The target is an X8 domain-containing protein from Mesangiospermae.

Target sequence: MADGTVVPAELWCVAKNNADDGPLQAALDWACGLGGADCRPIQQGGACFEPNDIQFHASYAFNDYYLRNGVSQQACDFGGTAALTSLNPSNTNCRFSSR

Starting minibinder: DDASDPNSPASAERRFRRMARSLQRQARVRGLPVPTTPAEFRAIFERLLREEPESFAALQGMDRPELEADFERFLEALQ

Here is the predicted structure of the unmutated complex.
Amino acid sequence: MADGTVVPAELWCVAKNNADDGPLQAALDWACGLGGADCRPIQQGGACFEPNDIQFHASYAFNDYYLRNGVSQQACDFGGTAALTSLNPSNTNCRFSSR
Amino acid sequence: DDASDPNSPASAERRFRRMARSLQRQARVRGLPVPTTPAEFRAIFERLLREEPESFAALQGMDRPELEADFERFLEALQ
């Protein structure tokens, strides 16, 4: 018998569209530094550099951190600048992995 | 340009640009025409509210009434 298993929605941890650039920059710096996210793709020349926008770059770094740190809700906070979403944040050249 | 001032013209332009990118991305993901006119932007906005209302609001950092008001401001800025 099916046990009523719900298929988990794909989830990403991304920067909120209304987040201010200052807090986003601070959170991005932490995620890429001590947080241990792989931020090479958002550097100039990387597949995720365009668009060159802090909200997009922070989203990539936040999601990478989130996936490396147990995909818990606590791993998607970043000082209130992040949200979990089922809306795929990827663009043509930059693919975000989901949990 | 003072990116940290939420009331500056630059901040308003960033918010509108992010709304446009968000709606265009979600249209592309769904295999829909990428919106460029106010009517096209409204169509995808309304579709997101039907299909993923809570996720869309959370991504914007707003509750639904705030999001709807913000979208109307976005449309006014396009015209």

Nothing here has been tested at the bench: every structure and every effect on binding is a computed prediction.

## Design 1: Leu59 and Gln60

The binder's third helix takes two substitutions, leucine 59 to glutamine and glutamine 60 to phenylalanine. Both original residues hydrogen-bond to the target's Asn17, Leu59 through its backbone. For this pair, predicted binding is much lower, and the starting design remains the running best. No reliable binding position emerges. Phenylalanine's side chain cannot hydrogen-bond as glutamine's does, which may matter, but either substitution could be responsible.

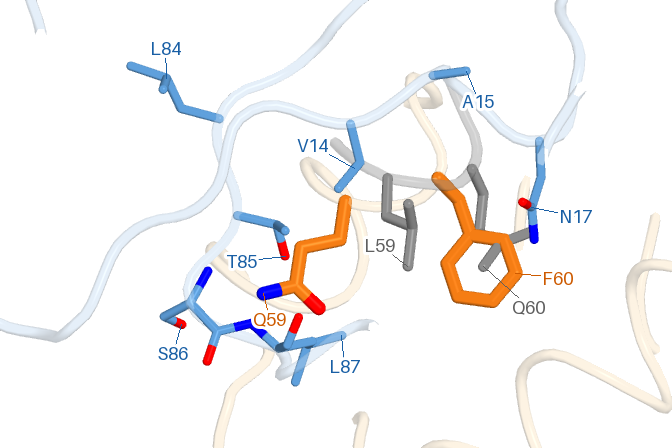
Leucine 59 to glutamine and glutamine 60 to phenylalanine, overlaid on the earlier pose near target Asn17 and Leu84 to Leu87, with old side chains gray, new ones orange and target residues blue. Dashes in these pictures mark polar contacts in a single prediction; the description keeps to bonds found in a majority of the models.

## Design 2: Ala3, Arg25 and Glu52

Here alanine 3 goes to aspartate, arginine 25 to glutamine and glutamate 52 to glutamine. Ala3 has no lasting target contact. Arg25, in the first helix, rests against the target's Phe56 and Pro89 and hydrogen-bonds to the latter's backbone. Glu52, in a loop, hydrogen-bonds to target Ser86 and leans on Leu87.

This binder is predicted to outbind the running best, and all three substitutions carry forward. Asp3 forms no stable contact and Gln25 only grazes the target, but Gln52 adds a hydrogen bond to the Ser86 backbone. Binder Ser22 also gains a bond to target Asn17, and binder Ser55 one to Thr85. An amide can donate hydrogen bonds where a carboxylate cannot, so Gln52 plausibly helps, though its effect is not isolated.

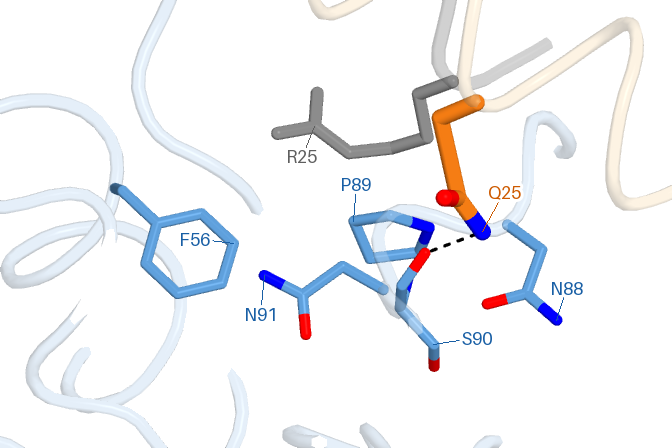
Arginine 25 to glutamine, beside target Phe56 and Asn88 to Asn91.

## Design 3: Gln25, Leu48 and Gln60

The substitutions are glutamine 25 to glutamate, leucine 48 to phenylalanine and glutamine 60 to glutamate. Gln25 brushes target Pro89 and Asn91, Leu48 in the second helix brushes Leu87, and Gln60 hydrogen-bonds to Asn17 and Asn18. Swapped into the running best, they severely impair predicted binding. The model cannot place this binder with any certainty. Two extra negative charges may be unwelcome on a target presenting aspartates, although the bulkier Phe48 could also contribute.

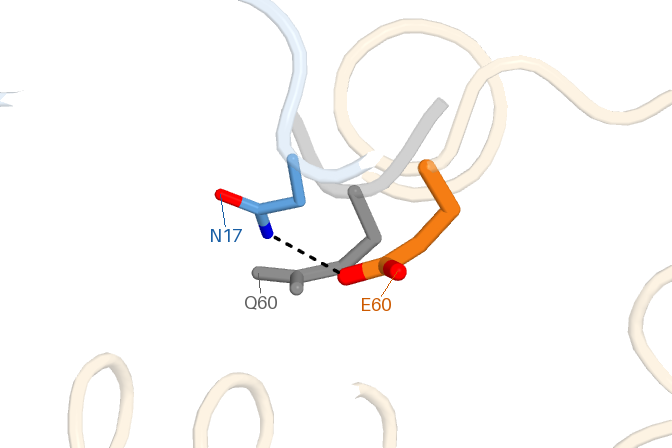
Glutamine 60 to glutamate, next to target Asn17.

## Design 4: Ile44 and Met62

Isoleucine 44 goes to methionine and methionine 62 to tyrosine. Ile44, in the second helix, is out of contact with the target, while Met62, in a loop, skims target Asn18. Predicted affinity improves over the running best, so both are kept. Met44 stays off the interface, but Tyr62 settles against Asn18. Binder Arg15 now meets Asn18 too, and Leu59 lies against target Asn17. A flat ring can suit an asparagine amide, making tyrosine a plausible contributor, though Met44 may share the credit.

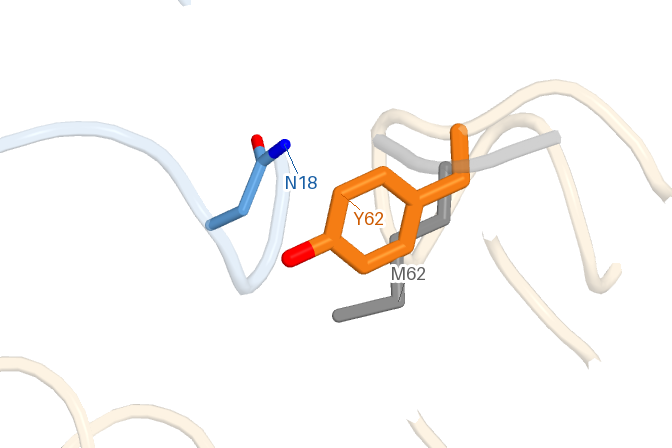
Methionine 62 to tyrosine, next to target Asn18.

## Design 5: Arg15, Gln26 and Phe56

This design changes arginine 15 to lysine, glutamine 26 to leucine and phenylalanine 56 to isoleucine. Arg15 contacts target Asn18, the other two lie against Leu87, and Gln26 also hydrogen-bonds to the Asn88 backbone. With these substitutions, the complex is expected to be far less stable.

Lys15 gains a salt bridge to target Asp20, but Leu26 loses the Asn88 bond and Ile56 leaves Leu87. The binder shifts, loosening its hold on target Asn17, Asp21 and Ser86. One new salt bridge apparently cannot pay for so many losses.

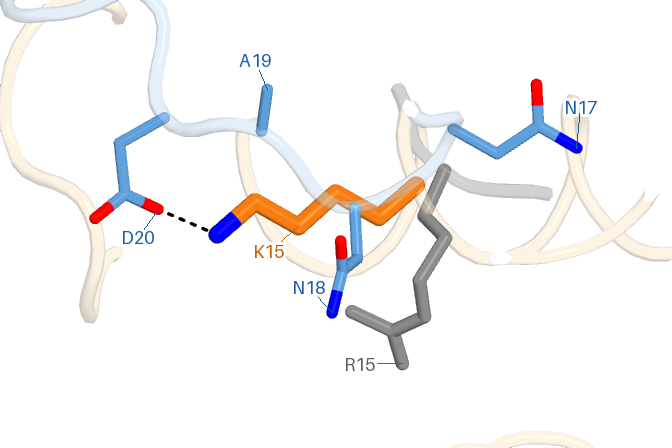
Arginine 15 to lysine, beside target Asn17 to Asp20.

## Design 6: Ala12

Alanine 12, a first-helix residue with no steady target contact, goes to methionine. Predicted binding gets better, and Met12 joins the running best. It makes no steady contact either, so the interface does not explain the gain.

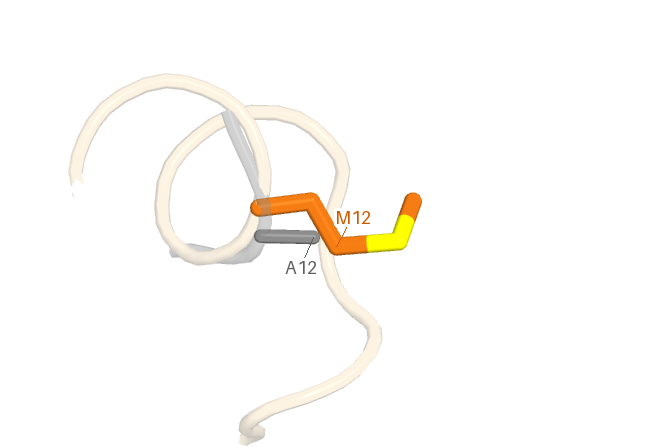
Alanine 12 to methionine, with no target residue near enough to draw.

## Design 7: Arg14 and Arg17

In the first helix, arginine 14 goes to methionine and arginine 17 to glutamine. Arg14 forms a salt bridge with target Asp21, and Arg17 lightly touches Asp53. For this pair, predicted binding is lower. Neither replacement engages the target, and binder Arg18 loses hydrogen bonds to target Asn17 and Ala19. Removing positive charge opposite two aspartates is the likely cost.

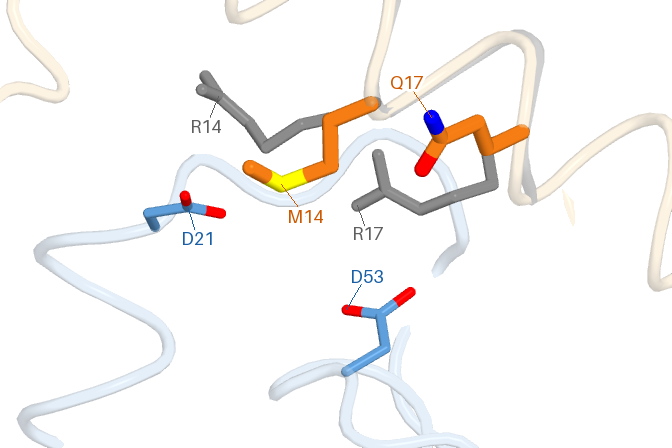
Arginine 14 to methionine and arginine 17 to glutamine, with target Asp21 and Asp53.

## Design 8: Asp3, Arg17 and Met19

Aspartate 3 goes to asparagine, arginine 17 to leucine and methionine 19 to glutamine. In the running best, Asp3 sits near the like-charged target Asp21, while Arg17 and Met19 graze Asp53 and Asn17 respectively. This binder is predicted to underperform the running best by a wide margin, and it finds no dependable pose. Such slight contacts do not explain the drop, though the substitutions might disturb the binder's own fold.

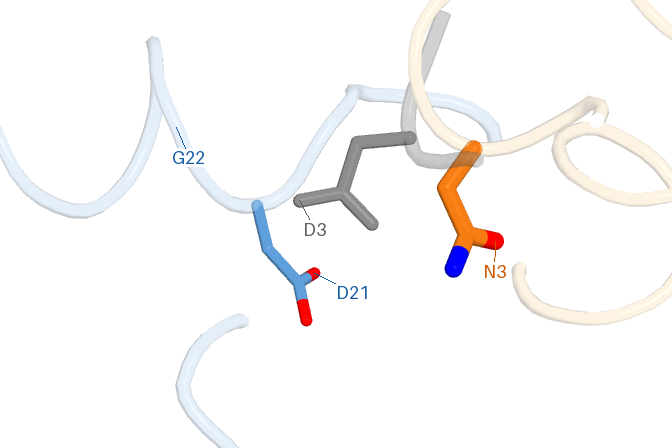
Aspartate 3 to asparagine, overlaid on the earlier pose near target Asp21 and Gly22.

## Design 9: Leu59

Leucine 59 goes to tyrosine. The leucine rests on target Asn17, and their backbones share a hydrogen bond. Swapped into the running best, tyrosine hardly alters predicted binding, so leucine stays. Tyr59 preserves the backbone bond and reaches target Val14, Thr85, Leu87 and Pro89. However, it gives up the packing against Asn17, and binder Arg18 loses its bond to target Ala19. The gains and losses seem to cancel.

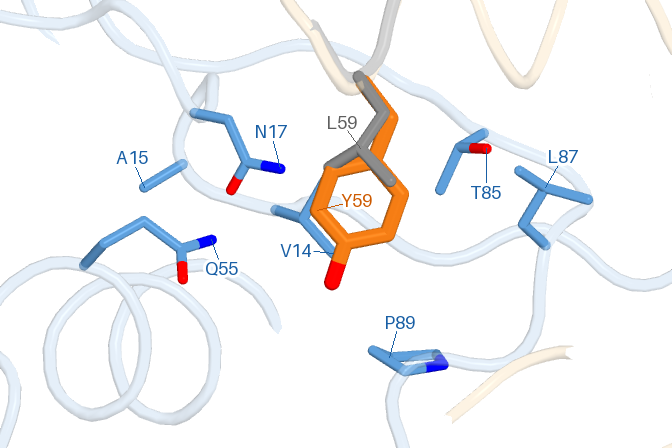
Leucine 59 to tyrosine, among target Val14, Asn17, Thr85, Leu87 and Pro89.

## Design 10: Arg21, Gln25 and Val29

Along the first helix, arginine 21 goes to isoleucine, glutamine 25 to aspartate and valine 29 to isoleucine. Arg21 lies on target Pro51, salt-bridges Asp53 and hydrogen-bonds to Gln55. The other two only skim the loop from Asn88 to Asn91.

Predicted affinity is greatly diminished versus the running best. Ile29 now sits against target Asn88 and Asp25 remains peripheral, but Ile21 retains only Pro51. Binder Arg18 and Leu59 also lose contacts with target Asn17. Losing the arginine's polar bonds while adding an acid probably outweighs the extra packing.

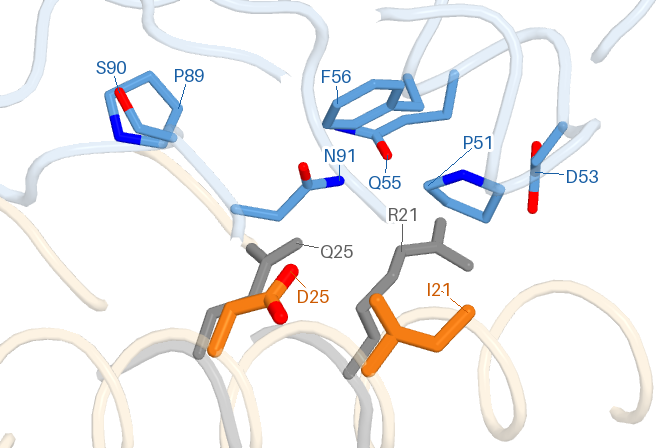
Arginine 21 to isoleucine and glutamine 25 to aspartate, with target Pro51, Asp53, Gln55 and Asn91.

## Design 11: Ala58

Alanine 58, in the third helix, goes to valine. The alanine just reaches target Lys16, Ala83 and Leu84. Assuming the binder acquires valine here, the modelled complex is much less stable. Val58 makes the same faint contacts, while hydrogen bonds disappear between binder Arg18 and target Asn17, binder Arg21 and target Gln55, and binder Ser55 and target Thr85. Valine is bulkier and less suited to helices, so it may nudge the interface out of alignment.

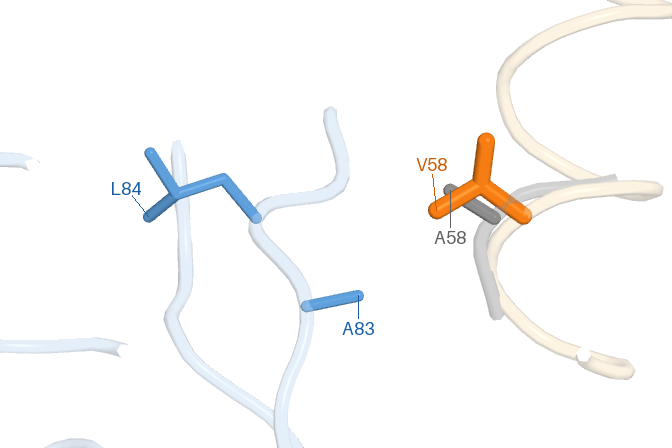
Alanine 58 to valine, beside target Ala83 and Leu84.

## Design 12: Met19, Leu48 and Phe56

Methionine 19 goes to leucine, leucine 48 to arginine and phenylalanine 56 to leucine. Met19 grazes target Asn17, Leu48 grazes Leu87, and Phe56 sits against that same leucine. With this trio, predicted binding gets far worse, and no trustworthy arrangement emerges. Putting a charge beside the greasy Leu87 is a reasonable suspect, but an unproven one.

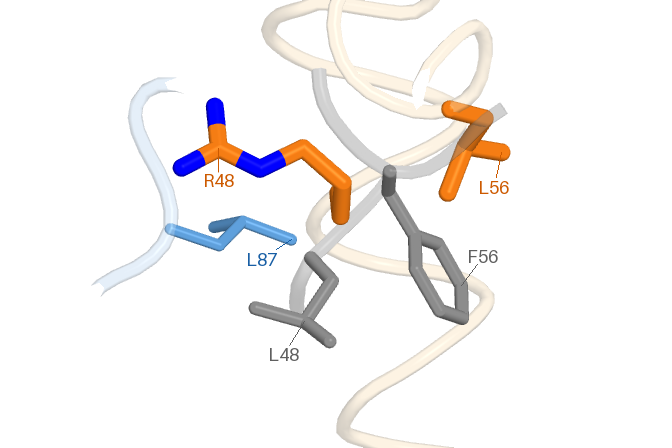
Leucine 48 to arginine and phenylalanine 56 to leucine, overlaid on the earlier pose at target Leu87.

## Design 13: Ser55 and Gln60

Serine 55 goes to alanine and glutamine 60 to tyrosine. Ser55, in the third helix, hydrogen-bonds to target Thr85 and Ser86, while Gln60 bonds to Asn17 and Asn18. For this pair, predicted binding is much lower. Ala55 retains only glancing contacts. Tyr60 keeps a backbone bond to target Asn18 and still touches Asn17, but no longer hydrogen-bonds to it. Weakening two polar anchors at once likely accounts for the drop.

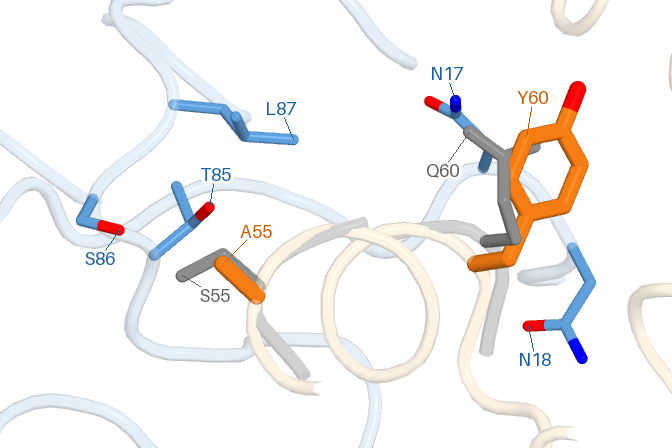
Serine 55 to alanine and glutamine 60 to tyrosine, with target Asn17, Asn18 and Thr85 to Leu87.

## Design 14: Asp2 and Phe56

Aspartate 2 goes to alanine and phenylalanine 56 to leucine. Asp2 has no persistent target contact, and Phe56 lies against target Leu87. This binder roughly matches the running best in predicted affinity, and neither substitution is kept. Leu56 maintains the Leu87 contact and binder Ser55 joins in, although binder Arg18 loses hydrogen bonds to target Asn17. An aromatic ring seems optional here, which points toward the other substitutions as the trouble in design 12.

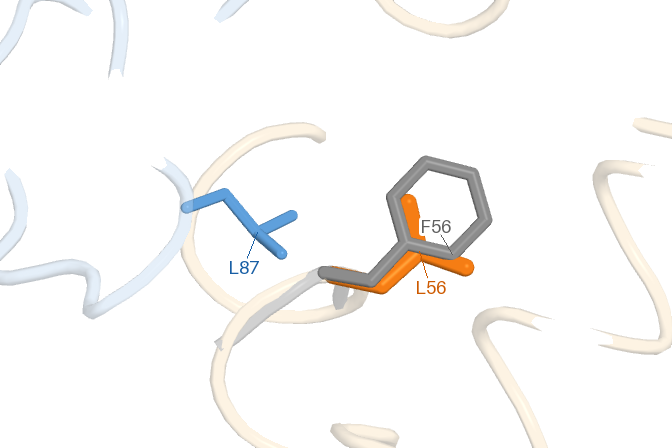
Phenylalanine 56 to leucine, next to target Leu87.

## Design 15: Phe56

Phenylalanine 56, a hydrophobic partner of target Leu87, goes to arginine. Swapped into the running best, it sharply impairs predicted binding. The binder has no convincing placement, probably because a charged group suits this nonpolar contact much less than phenylalanine or leucine does.

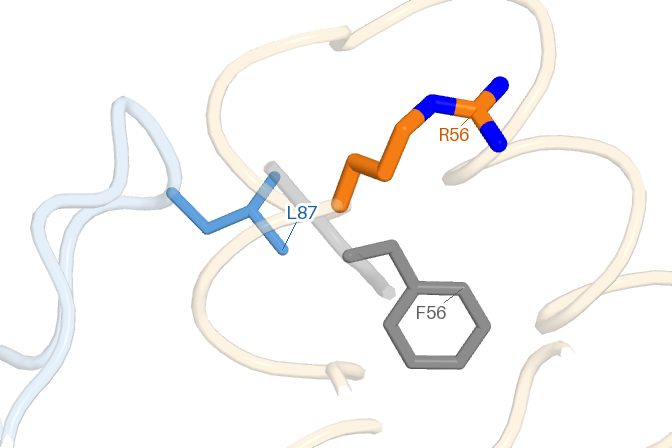
Phenylalanine 56 to arginine, overlaid on the earlier pose at target Leu87.

## Design 16: Ser55

Serine 55, which hydrogen-bonds to target Thr85 and Ser86, goes to proline. Predicted affinity falls far below the running best. Pro55 keeps the backbone bond to Thr85 and touches Ser86 and Leu87, but the hydrogen bonds to Ser86 are gone, and binder Gln52 loses its bond to that residue's backbone. Proline, like the earlier alanine, has no hydroxyl, suggesting that this group matters. It may also strain the helix.

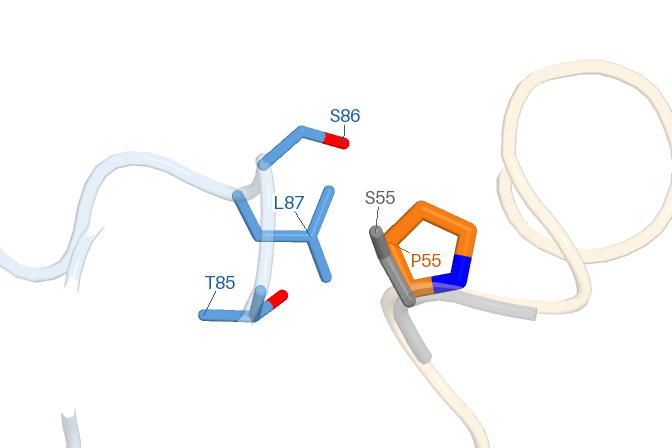
Serine 55 to proline, beside target Thr85, Ser86 and Leu87.

## Design 17: Arg15 and Gln25

Arginine 15 goes to alanine, and glutamine 25 goes back to arginine. Arg15 rests on target Asn18, while Gln25 brushes Pro89 and Asn91. With both substitutions, the complex is expected to be far less stable, and its geometry is uncertain. Since the starting design accommodates Arg25, suspicion falls more on the loss of Arg15, though the effects are not separated.

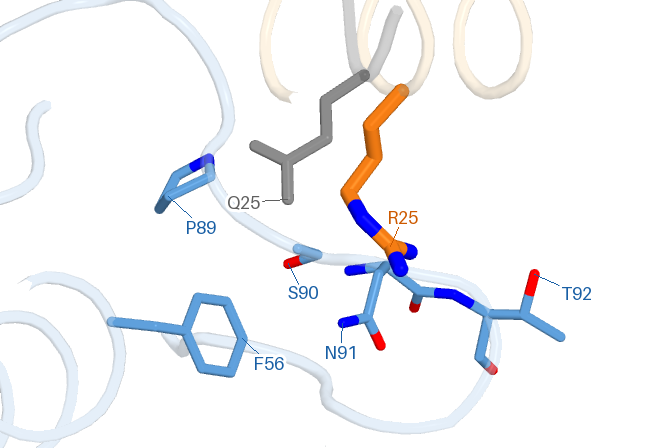
Glutamine 25 to arginine, overlaid on the earlier pose near target Phe56 and Pro89 to Thr92.

## Design 18: Arg15, Arg30 and Gly61

Arginine 15 goes to glutamate, arginine 30 to lysine and glycine 61 to histidine. Arg15 contacts target Asn18, the backbone of Gly61 hydrogen-bonds to it, and Arg30 skims Leu87. Here predicted binding gets much worse, with no credible pose. Reversing a charge near the target's aspartates could be responsible, as could replacing a flexible loop glycine.

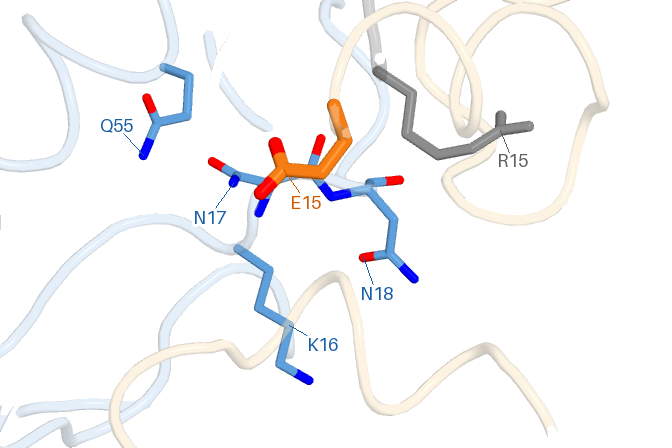
Arginine 15 to glutamate, overlaid on the earlier pose near target Lys16, Asn17, Asn18 and Gln55.

## Design 19: Arg21

Arginine 21, which engages target Pro51, Asp53 and Gln55, goes to alanine. For this substitution, predicted binding is lower. Ala21 holds none of those contacts, suggesting that arginine's reach and charge both help, as the isoleucine in design 10 also implies.

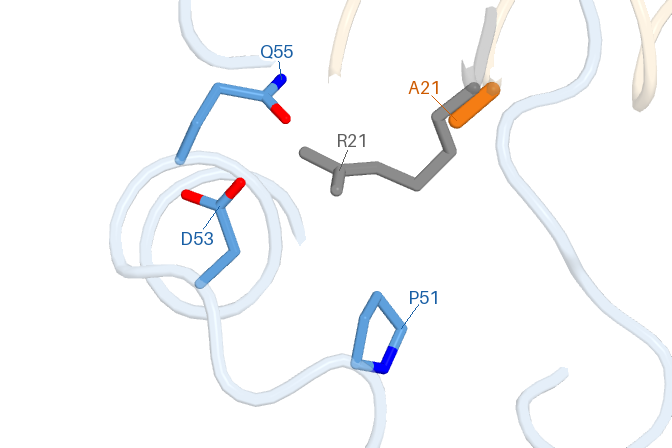
Arginine 21 to alanine, with target Pro51, Asp53 and Gln55.

## What the predictions favor

The best overall is design 6, which carries Asp3, Met12, Gln25, Met44, Gln52 and Tyr62. It is predicted to bind far better than the starting design, with a confidently modelled interface.

Final sequence: DDDSDPNSPASMERRFRRMARSLQQQARVRGLPVPTTPAEFRAMFERLLREQPESFAALQGYDRPELEADFERFLEALQ

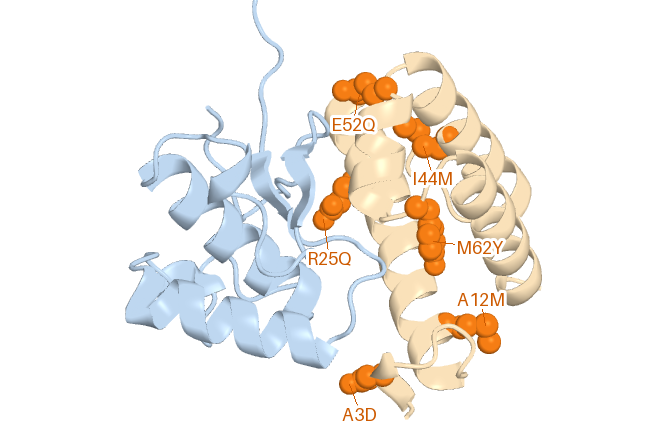
The whole final complex, with the target pale blue, the binder pale orange and side chains that differ from the start as orange spheres.

Opposite the target's Asp21 and Asp53, the predictions favor long, positive side chains on the first helix: binder Arg14, Arg18 and Arg21. Of these, only Arg21 is tested alone.

The target's Asn17 and Asn18 call for hydrogen bonds and close packing, supplied by binder Arg18, Ser22, Gln60 and the backbone at 59 and 61, with Arg15 and Tyr62 alongside. Position 59 accepts leucine or tyrosine. Every design replacing Arg15 or Gln60 fares badly, though always with other substitutions present.

Along the target's Thr85 to Asn88, the favored partners are a small hydroxyl at binder position 55, amides at 26 and 52, and phenylalanine or leucine at 56 to cover Leu87.

The predictions argue against arginine at 56, proline at 55, valine in place of the small Ala58, and stripping positive charge from the face that meets the aspartates. New acids at 15, 25 or 60 also look risky, and extra contacts tend not to help when they come at the cost of existing hydrogen bonds.